The binder, a nanobody, covered a surface of a Eubacteriales metallopeptidase family protein where an acidic helical face met an exposed loop and several strands.

Target sequence: MMPDIDTFTAWTDEACERLPEIFFRDLNLGVVVSEDLKISPDAIDDDLFILGQYERSAMGKAIYIYYGSFMKMYSDYTDNEIKDMIYHVLKHEFTHHMEGLANFRDLEVEDEIQLARYKEMKKNDHK

Starting nanobody: QVQLQQSGGGLVQAGGSLRLSCAASGRTYRTNMMGWFRQAPGKEREFVGGIIRVVGVTTYADSVRGRFTISRDDAKATVYLQMNSLKPEDTAVYYCATFPPRPTPDDIEGNLIWGQGTQVTVSS

Structure prediction before any mutation:
């Protein structure tokens, strides 16, 4: 049974409690669970979803977790599998926070590789 | 629906201390920040300090680090800003802020819920 957003947010709380406190340093706006389904601007068929995103603004730094995207991608998964995925997505976004886009490029290169793999998969699906 | 009620503030001499309070009514999520921004005359609103309640981690702007301390009382849904060693440049309207439980827009500023504001004036 798919969790509602309040349940999903409680699972996000649990995932945050598992992370080292140092990860949260200077994340002044915290972790924000959004109800949105967020489609990547790089999507070809509106089927590449953003699960989490590290955001910087004049107000500060936040990590968004997109409940709608999780439900679209993982609705057939068990509760524990969804909880594990929340944790992994959070770790990924926190790594962006810790390393900073201006100072470290390794995670951005990994994201580019994952996007390229996705695009190759879409070509094969259309064959 | 979340509402923030602020209290505290006022006039104090340089080197003095003040304590601000921010009480939330309604539903809040523990992962969301609850904290403080300030706006001096003719300046843009800037972050001062905040807490992520689920993990108890505080963050401070460099200009106030070591002088300001955030604490909380979860039973009262209240966050406190203890301001020590106050300087004239700390003079501003102080706003507490948080996110609502289910922010829809992907716009940080548009999602924040603000308290009514509290004037802090530090005289030389």

Nothing here was measured: all structures and outcomes are computed predictions. Numbering is sequential along each chain rather than by an antibody scheme.

At the start, the binder's CDR1 lay near target D6, T9 and V31, and CDR2 gathered around target F24. CDR3 reached across target L29, V32 and Y64, while framework residues met target N28 and M59.

## Variant 1: T59L

Binder T59, in CDR2, rested against target loop residues D26 and N28. Leucine there ranked worse than the start and was dropped. It kept target N28 but exchanged D26 for R25. A small polar side chain may suit this polar loop better.

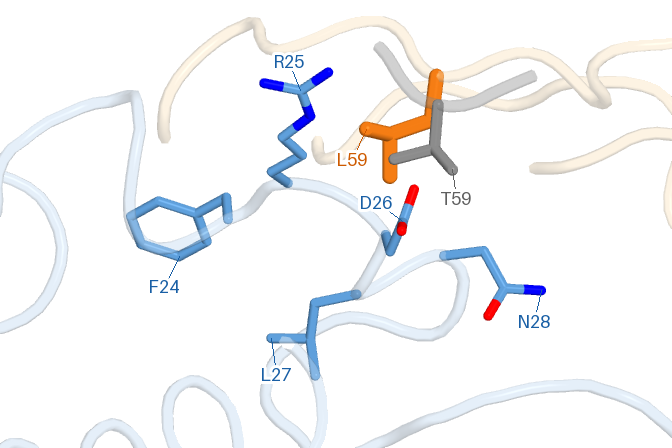
T59L beside target R25, D26 and N28, with the old side chain gray, the new one orange and target residues blue. The close-ups each come from a single predicted structure, whose polar contacts are dashed; only those that persist from model to model count as bonds in the text.

## Variant 2: I52G

Binder I52, also in CDR2, lay against target F24 and G30. Glycine was predicted to be severely damaging, so the start remained the best design so far. No reliable binding pose emerged, probably because removing the side chain left a hydrophobic gap and loosened CDR2.

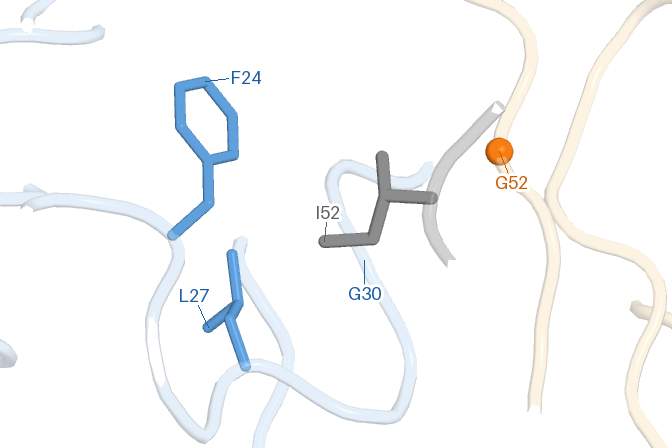
I52G with target F24, L27 and G30.

## Variant 3: N32S+I52L

Binder N32, in CDR1, only grazed target V31 and V32, while I52 met target F24 and G30. The pair scored above the start and became the best design so far.

S32 hydrogen-bonded to the target L29 backbone and touched G30 and V32, and L52 added target N28 to the old contacts. Binder R53 gained a salt bridge to target D13, while those from binder R27 to target D6 and binder R30 to target E17 disappeared. A closer fit along the loop may explain the gain, though this variant could not separate the mutations.

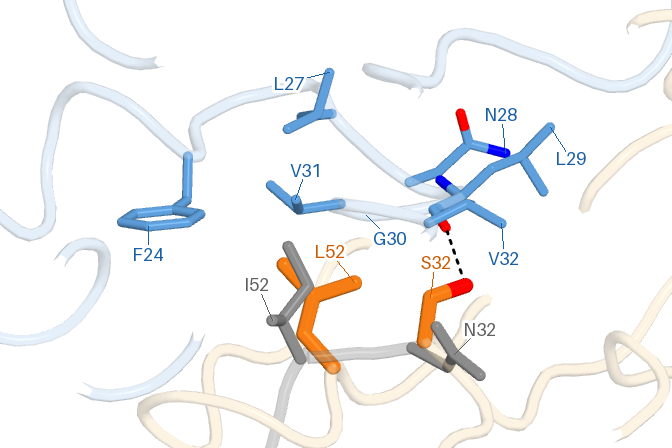
N32S+I52L with target F24 and the stretch from L27 to V32.

## Variant 4: L52F+D106R

Binder L52 touched target F24, N28 and G30, and D106 in CDR3 formed a salt bridge with target K38. This was a far poorer predicted binder than the best design so far and was set aside. It could not be placed with confidence. The ring may have crowded the loop, arginine may have repelled target K38, or both.

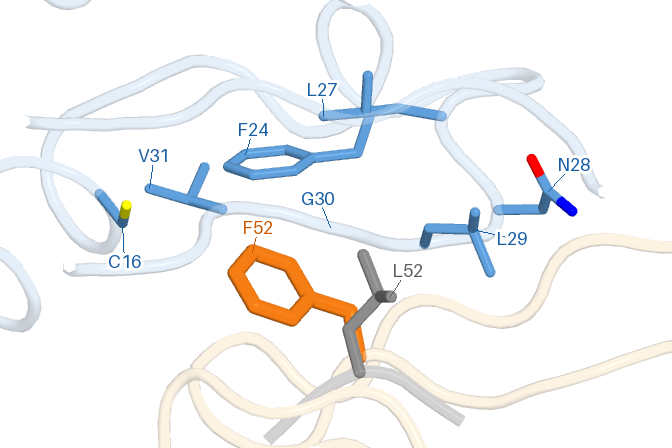
L52F amid target F24, L27, N28 and G30.

## Variant 5: S32N

Binder S32 hydrogen-bonded to the target L29 backbone and contacted G30 and V32. Restoring asparagine was predicted to be tolerated, ranking about level with the best design so far, which kept serine.

N32 bonded to the target V31 backbone instead, and binder R53 lost its salt bridge to target D13. Either small polar residue could apparently find a backbone partner. Since this variant differed from the start only by I52L, leucine probably supplied most of the earlier gain.

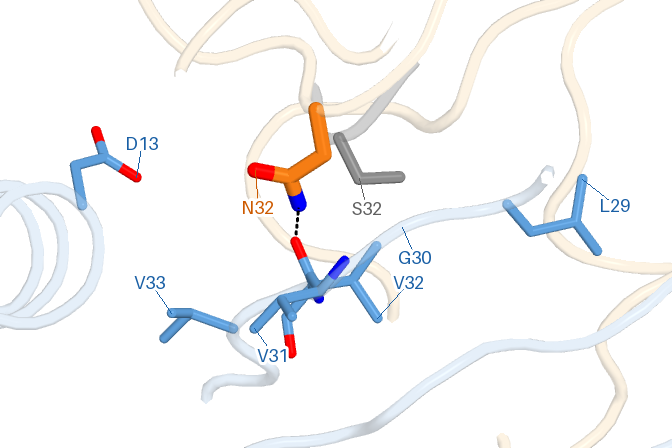
S32N beside target L29, G30, V31 and V32.

## Variant 6: L52Y+V55M

In CDR2, L52 sat against target F24, N28 and G30, and V55 against target E17 and F24. The variant scored far below the best design so far and was discarded. Its pose was too uncertain to assign contacts. Enlarging two neighbors of target F24 may have overfilled the space, but neither was tested alone.

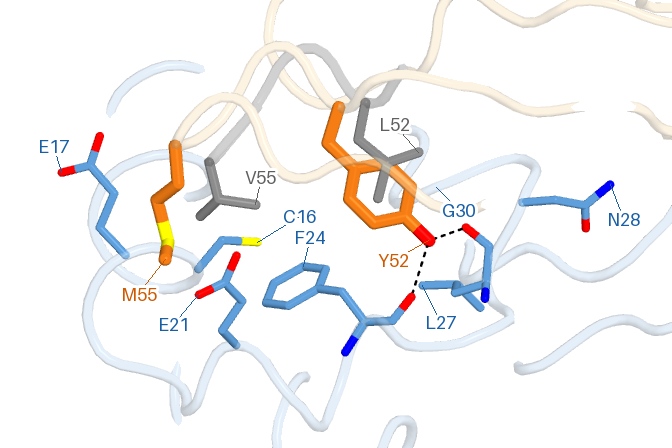
L52Y+V55M around target E17, F24, N28 and G30.

## Variant 7: Y29F+L52M

Binder Y29, in CDR1, leaned on target D6, while L52 contacted target F24, N28 and G30. These mutations were predicted to be very harmful together and were not kept.

F29, lacking the hydroxyl, had no stable partner. M52 retained target F24 and G30 but met L27 in place of N28. Binder S32 lost its backbone hydrogen bond and R53 its salt bridge, suggesting that the disturbance spread across both CDRs.

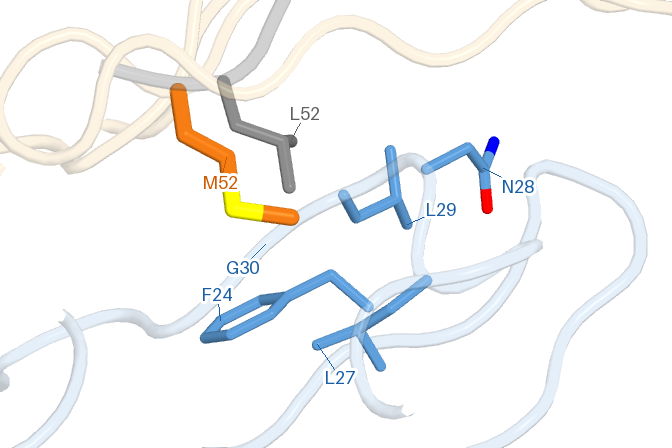
L52M with target F24, L27, N28 and G30.

## Variant 8: L52F+T59L

Binder L52 and T59 both touched target N28, and L52 also reached F24 and G30. The pair ranked far worse, leaving the best design so far unchanged. No dependable pose was found. T59L had already hurt in the starting design, but a second large drop with phenylalanine suggested that position 52 had little room for a ring.

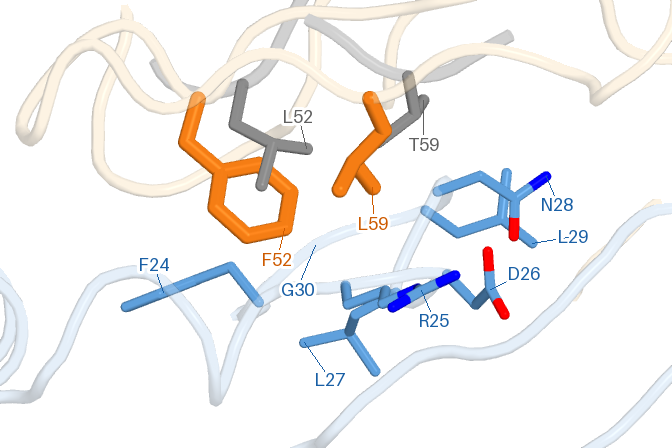
L52F+T59L along target F24 to G30.

## Variant 9: V54P+N111D

Binder V54, in CDR2, contacted target helix residues D13 and C16, while N111 in CDR3 brushed target Y64. The result was a poorer predicted binder than the best design so far and was dropped.

P54 touched target D13 and E17, and D111 hydrogen-bonded to target Y64. However, salt bridges from binder R102 to target E35 and binder D106 to target K38 were lost. The new bond may not have offset those losses, or proline may have strained CDR2.

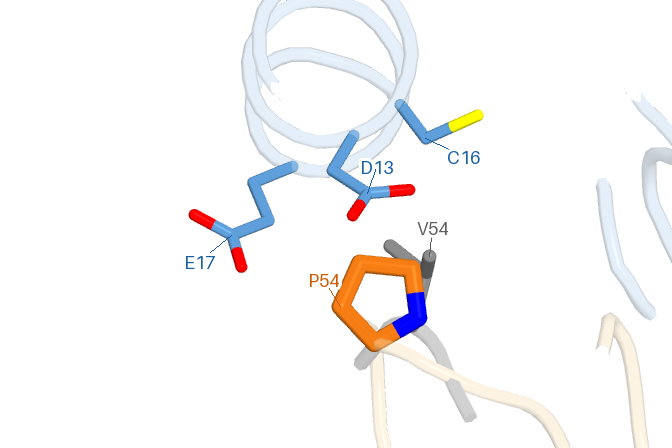
V54P beside target D13, C16 and E17.

## Variant 10: R30S+V57M

Binder R30, in CDR1, paired with target D6 and touched T9, and V57 in CDR2 lay against target E21 and F24. This combination scored below the best design so far and was not retained.

S30 only skimmed target T9. M57 added target R25 to its contacts, while binder T59 left target N28. Losing a positive charge beside the acidic helix was a plausible cost, although methionine could also have contributed.

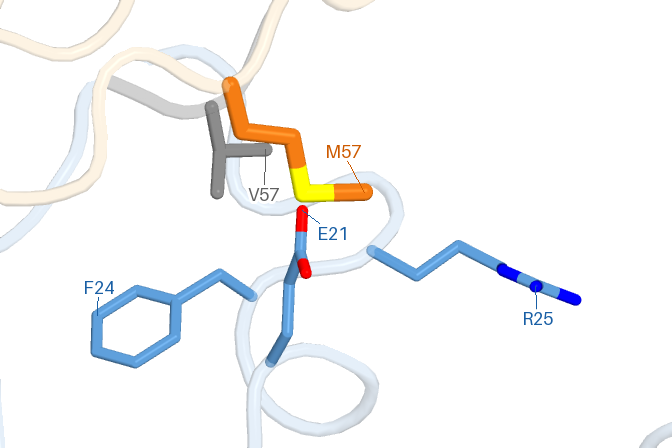
V57M with target E21, F24 and R25.

## Variant 11: V57R

Binder V57 bordered target E21 and F24. Arginine was predicted to be highly damaging and was discarded. It still touched F24 and hydrogen-bonded to the target L19 backbone, but formed no salt bridge with E21. A long charged side chain probably fitted poorly beside the aromatic ring, despite the acids nearby.

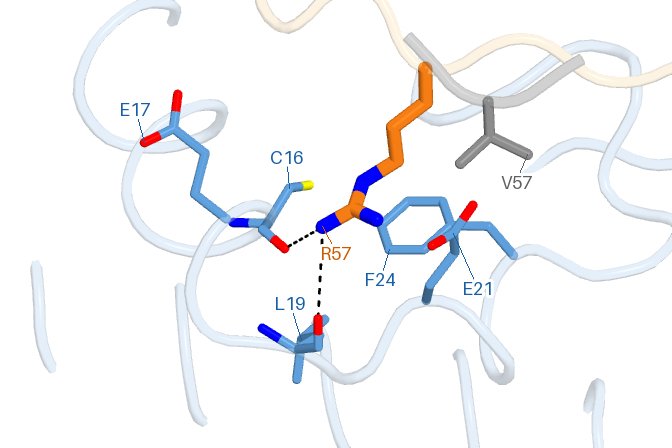
V57R near target L19, E21 and F24.

## Variant 12: L52P+V54R

Binder L52 met target F24, N28 and G30, and V54 met target D13 and C16. The variant ranked far worse than the best design so far and went no further.

The pose shifted. R54 formed a salt bridge with target D13, but P52 made no lasting contact, binder V55 left target F24, and binder S32 lost its backbone bond. The added charge pair apparently could not replace the hydrophobic fit.

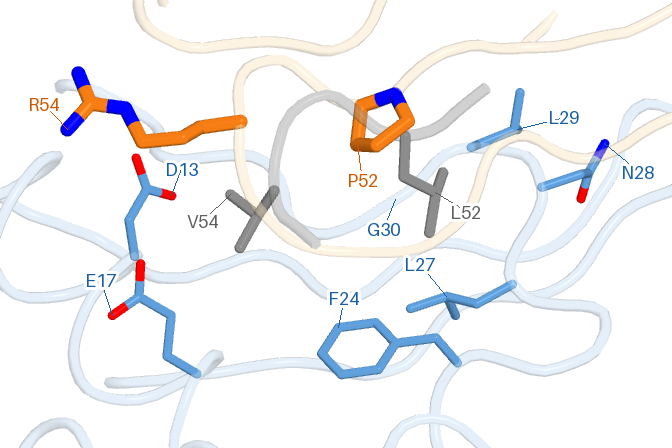
L52P+V54R with target D13, F24, N28 and G30.

## Variant 13: F99I+E109A

In CDR3, F99 covered target L29 and V32, and E109 rested on target M59. The pair was predicted to be harmless but brought no gain, so it was not carried forward. I99 kept both contacts, whereas A109 scarcely reached M59. Neither the ring nor the glutamate seemed essential.

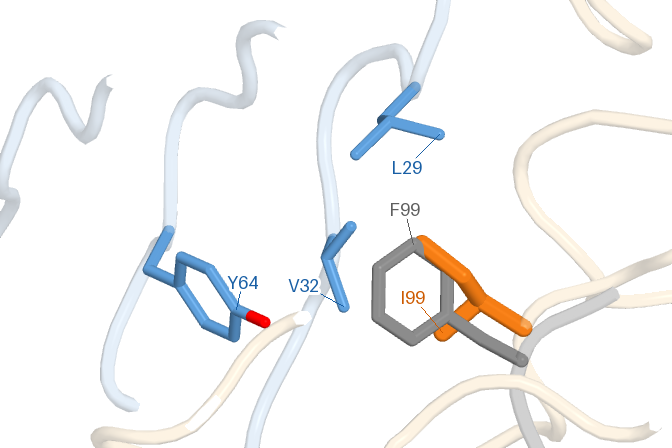
F99I with target L29, V32 and Y64.

## Variant 14: F99L

Binder F99 contacted the hydrophobic target residues L29 and V32. Leucine was predicted to be advantageous and joined N32S+I52L in the best design so far. L99 retained only target V32, so the contacts did not explain the gain. Its shape may simply have settled more easily into the interface.

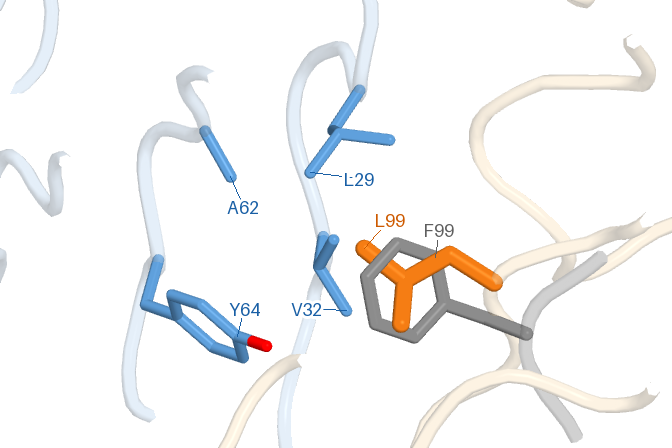
F99L with target L29, V32, A62 and Y64.

## Variant 15: Y29N+I108E

Binder Y29 touched target D6, and I108 in CDR3 nestled among target L29, S57 and Y64. The variant scored below the best design so far and was set aside.

N29 made only glancing contact with target T9 and V31, as did E108 with target A58 and M59. Binder R30 gained a salt bridge to target E17, but S32 and R53 lost their polar bonds. Glutamate probably suited the largely hydrophobic site poorly, though losing tyrosine may also have mattered.

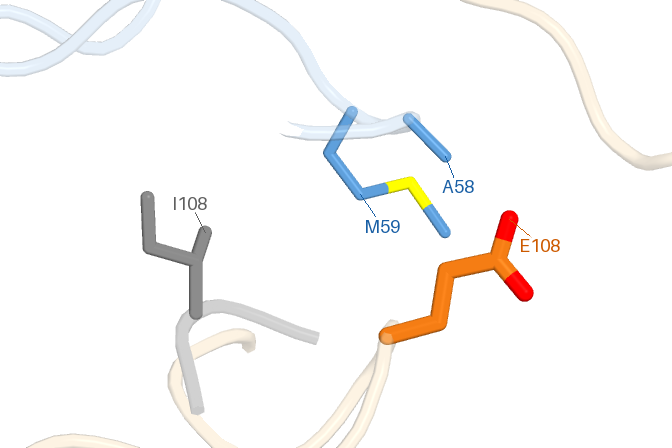
I108E near target A58 and M59, with the old binder laid onto the new pose.

## Variant 16: L99E

Binder L99 sat against target V32. Glutamate made a far poorer predicted binder, and leucine stayed. E99 hardly reached target L29 and V32, and binder P105 lost target Y66. Placing a charge against this nonpolar patch was probably costly, since phenylalanine, isoleucine and leucine had all been accommodated.

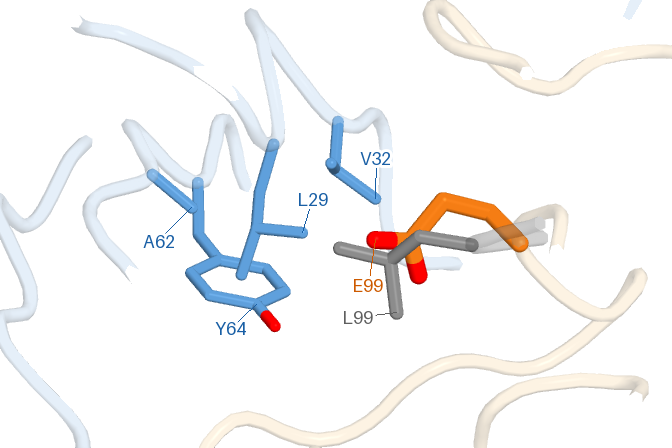
L99E with target L29, V32, A62 and Y64.

## Variant 17: V55I

Binder V55 lay against target C16 and F24. Isoleucine ranked worse than the best design so far and was not adopted. It kept F24 but touched target E17 instead of C16, suggesting that even one extra carbon disturbed a snug fit.

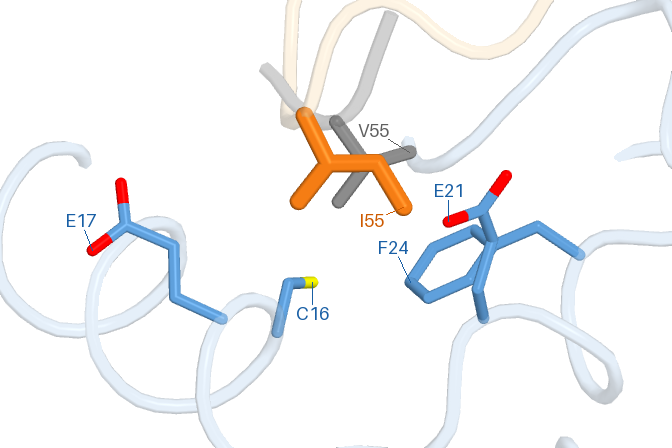
V55I among target C16, E17, E21 and F24.

## The final design

The best design overall carried N32S+I52L+F99L. It ranked far better than the start, with a confidently predicted interface.

Final nanobody: QVQLQQSGGGLVQAGGSLRLSCAASGRTYRTSMMGWFRQAPGKEREFVGGILRVVGVTTYADSVRGRFTISRDDAKATVYLQMNSLKPEDTAVYYCATLPPRPTPDDIEGNLIWGQGTQVTVSS

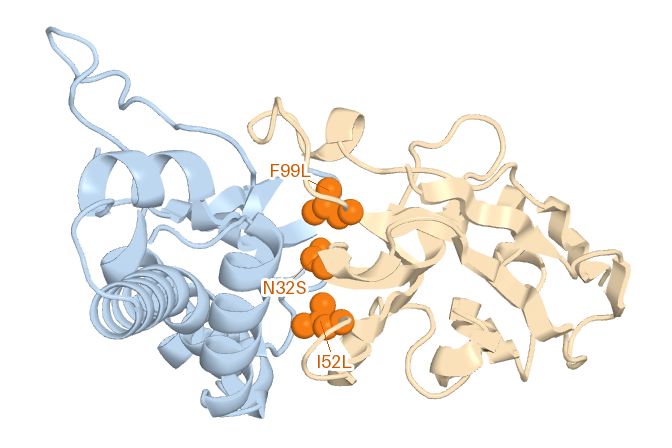
The final complex, with the target pale blue, the binder pale orange and side chains that differ from the start as orange spheres.

## What the predictions favor

Around target F24, the predictions favored compact aliphatic side chains: leucine at binder position 52 and valines at 55 and 57, with V54 alongside on the helix. Against target V32, position 99 needed a hydrophobic residue, preferably leucine. Binder I108 covered target L29 and Y64, while F37, L112 and W114 surrounded target M59.

Polar positions bordered these patches. Binder position 32 accepted serine or asparagine bonded to the target backbone, and threonine was preferred to leucine at 59. The final model paired binder R30 with target D6 and E35, binder R53 with target D13, and binder D106 with target K38, although the value of each pair was not isolated.

The predictions argued most clearly against glycine at binder position 52, arginine at 57, glutamate at 99 and extra bulk at 55. Aromatics, methionine and proline at 52, and glutamate at 108, also fared poorly, but only in combination with other mutations. New hydrogen bonds or salt bridges did not rescue variants that disturbed the hydrophobic fit.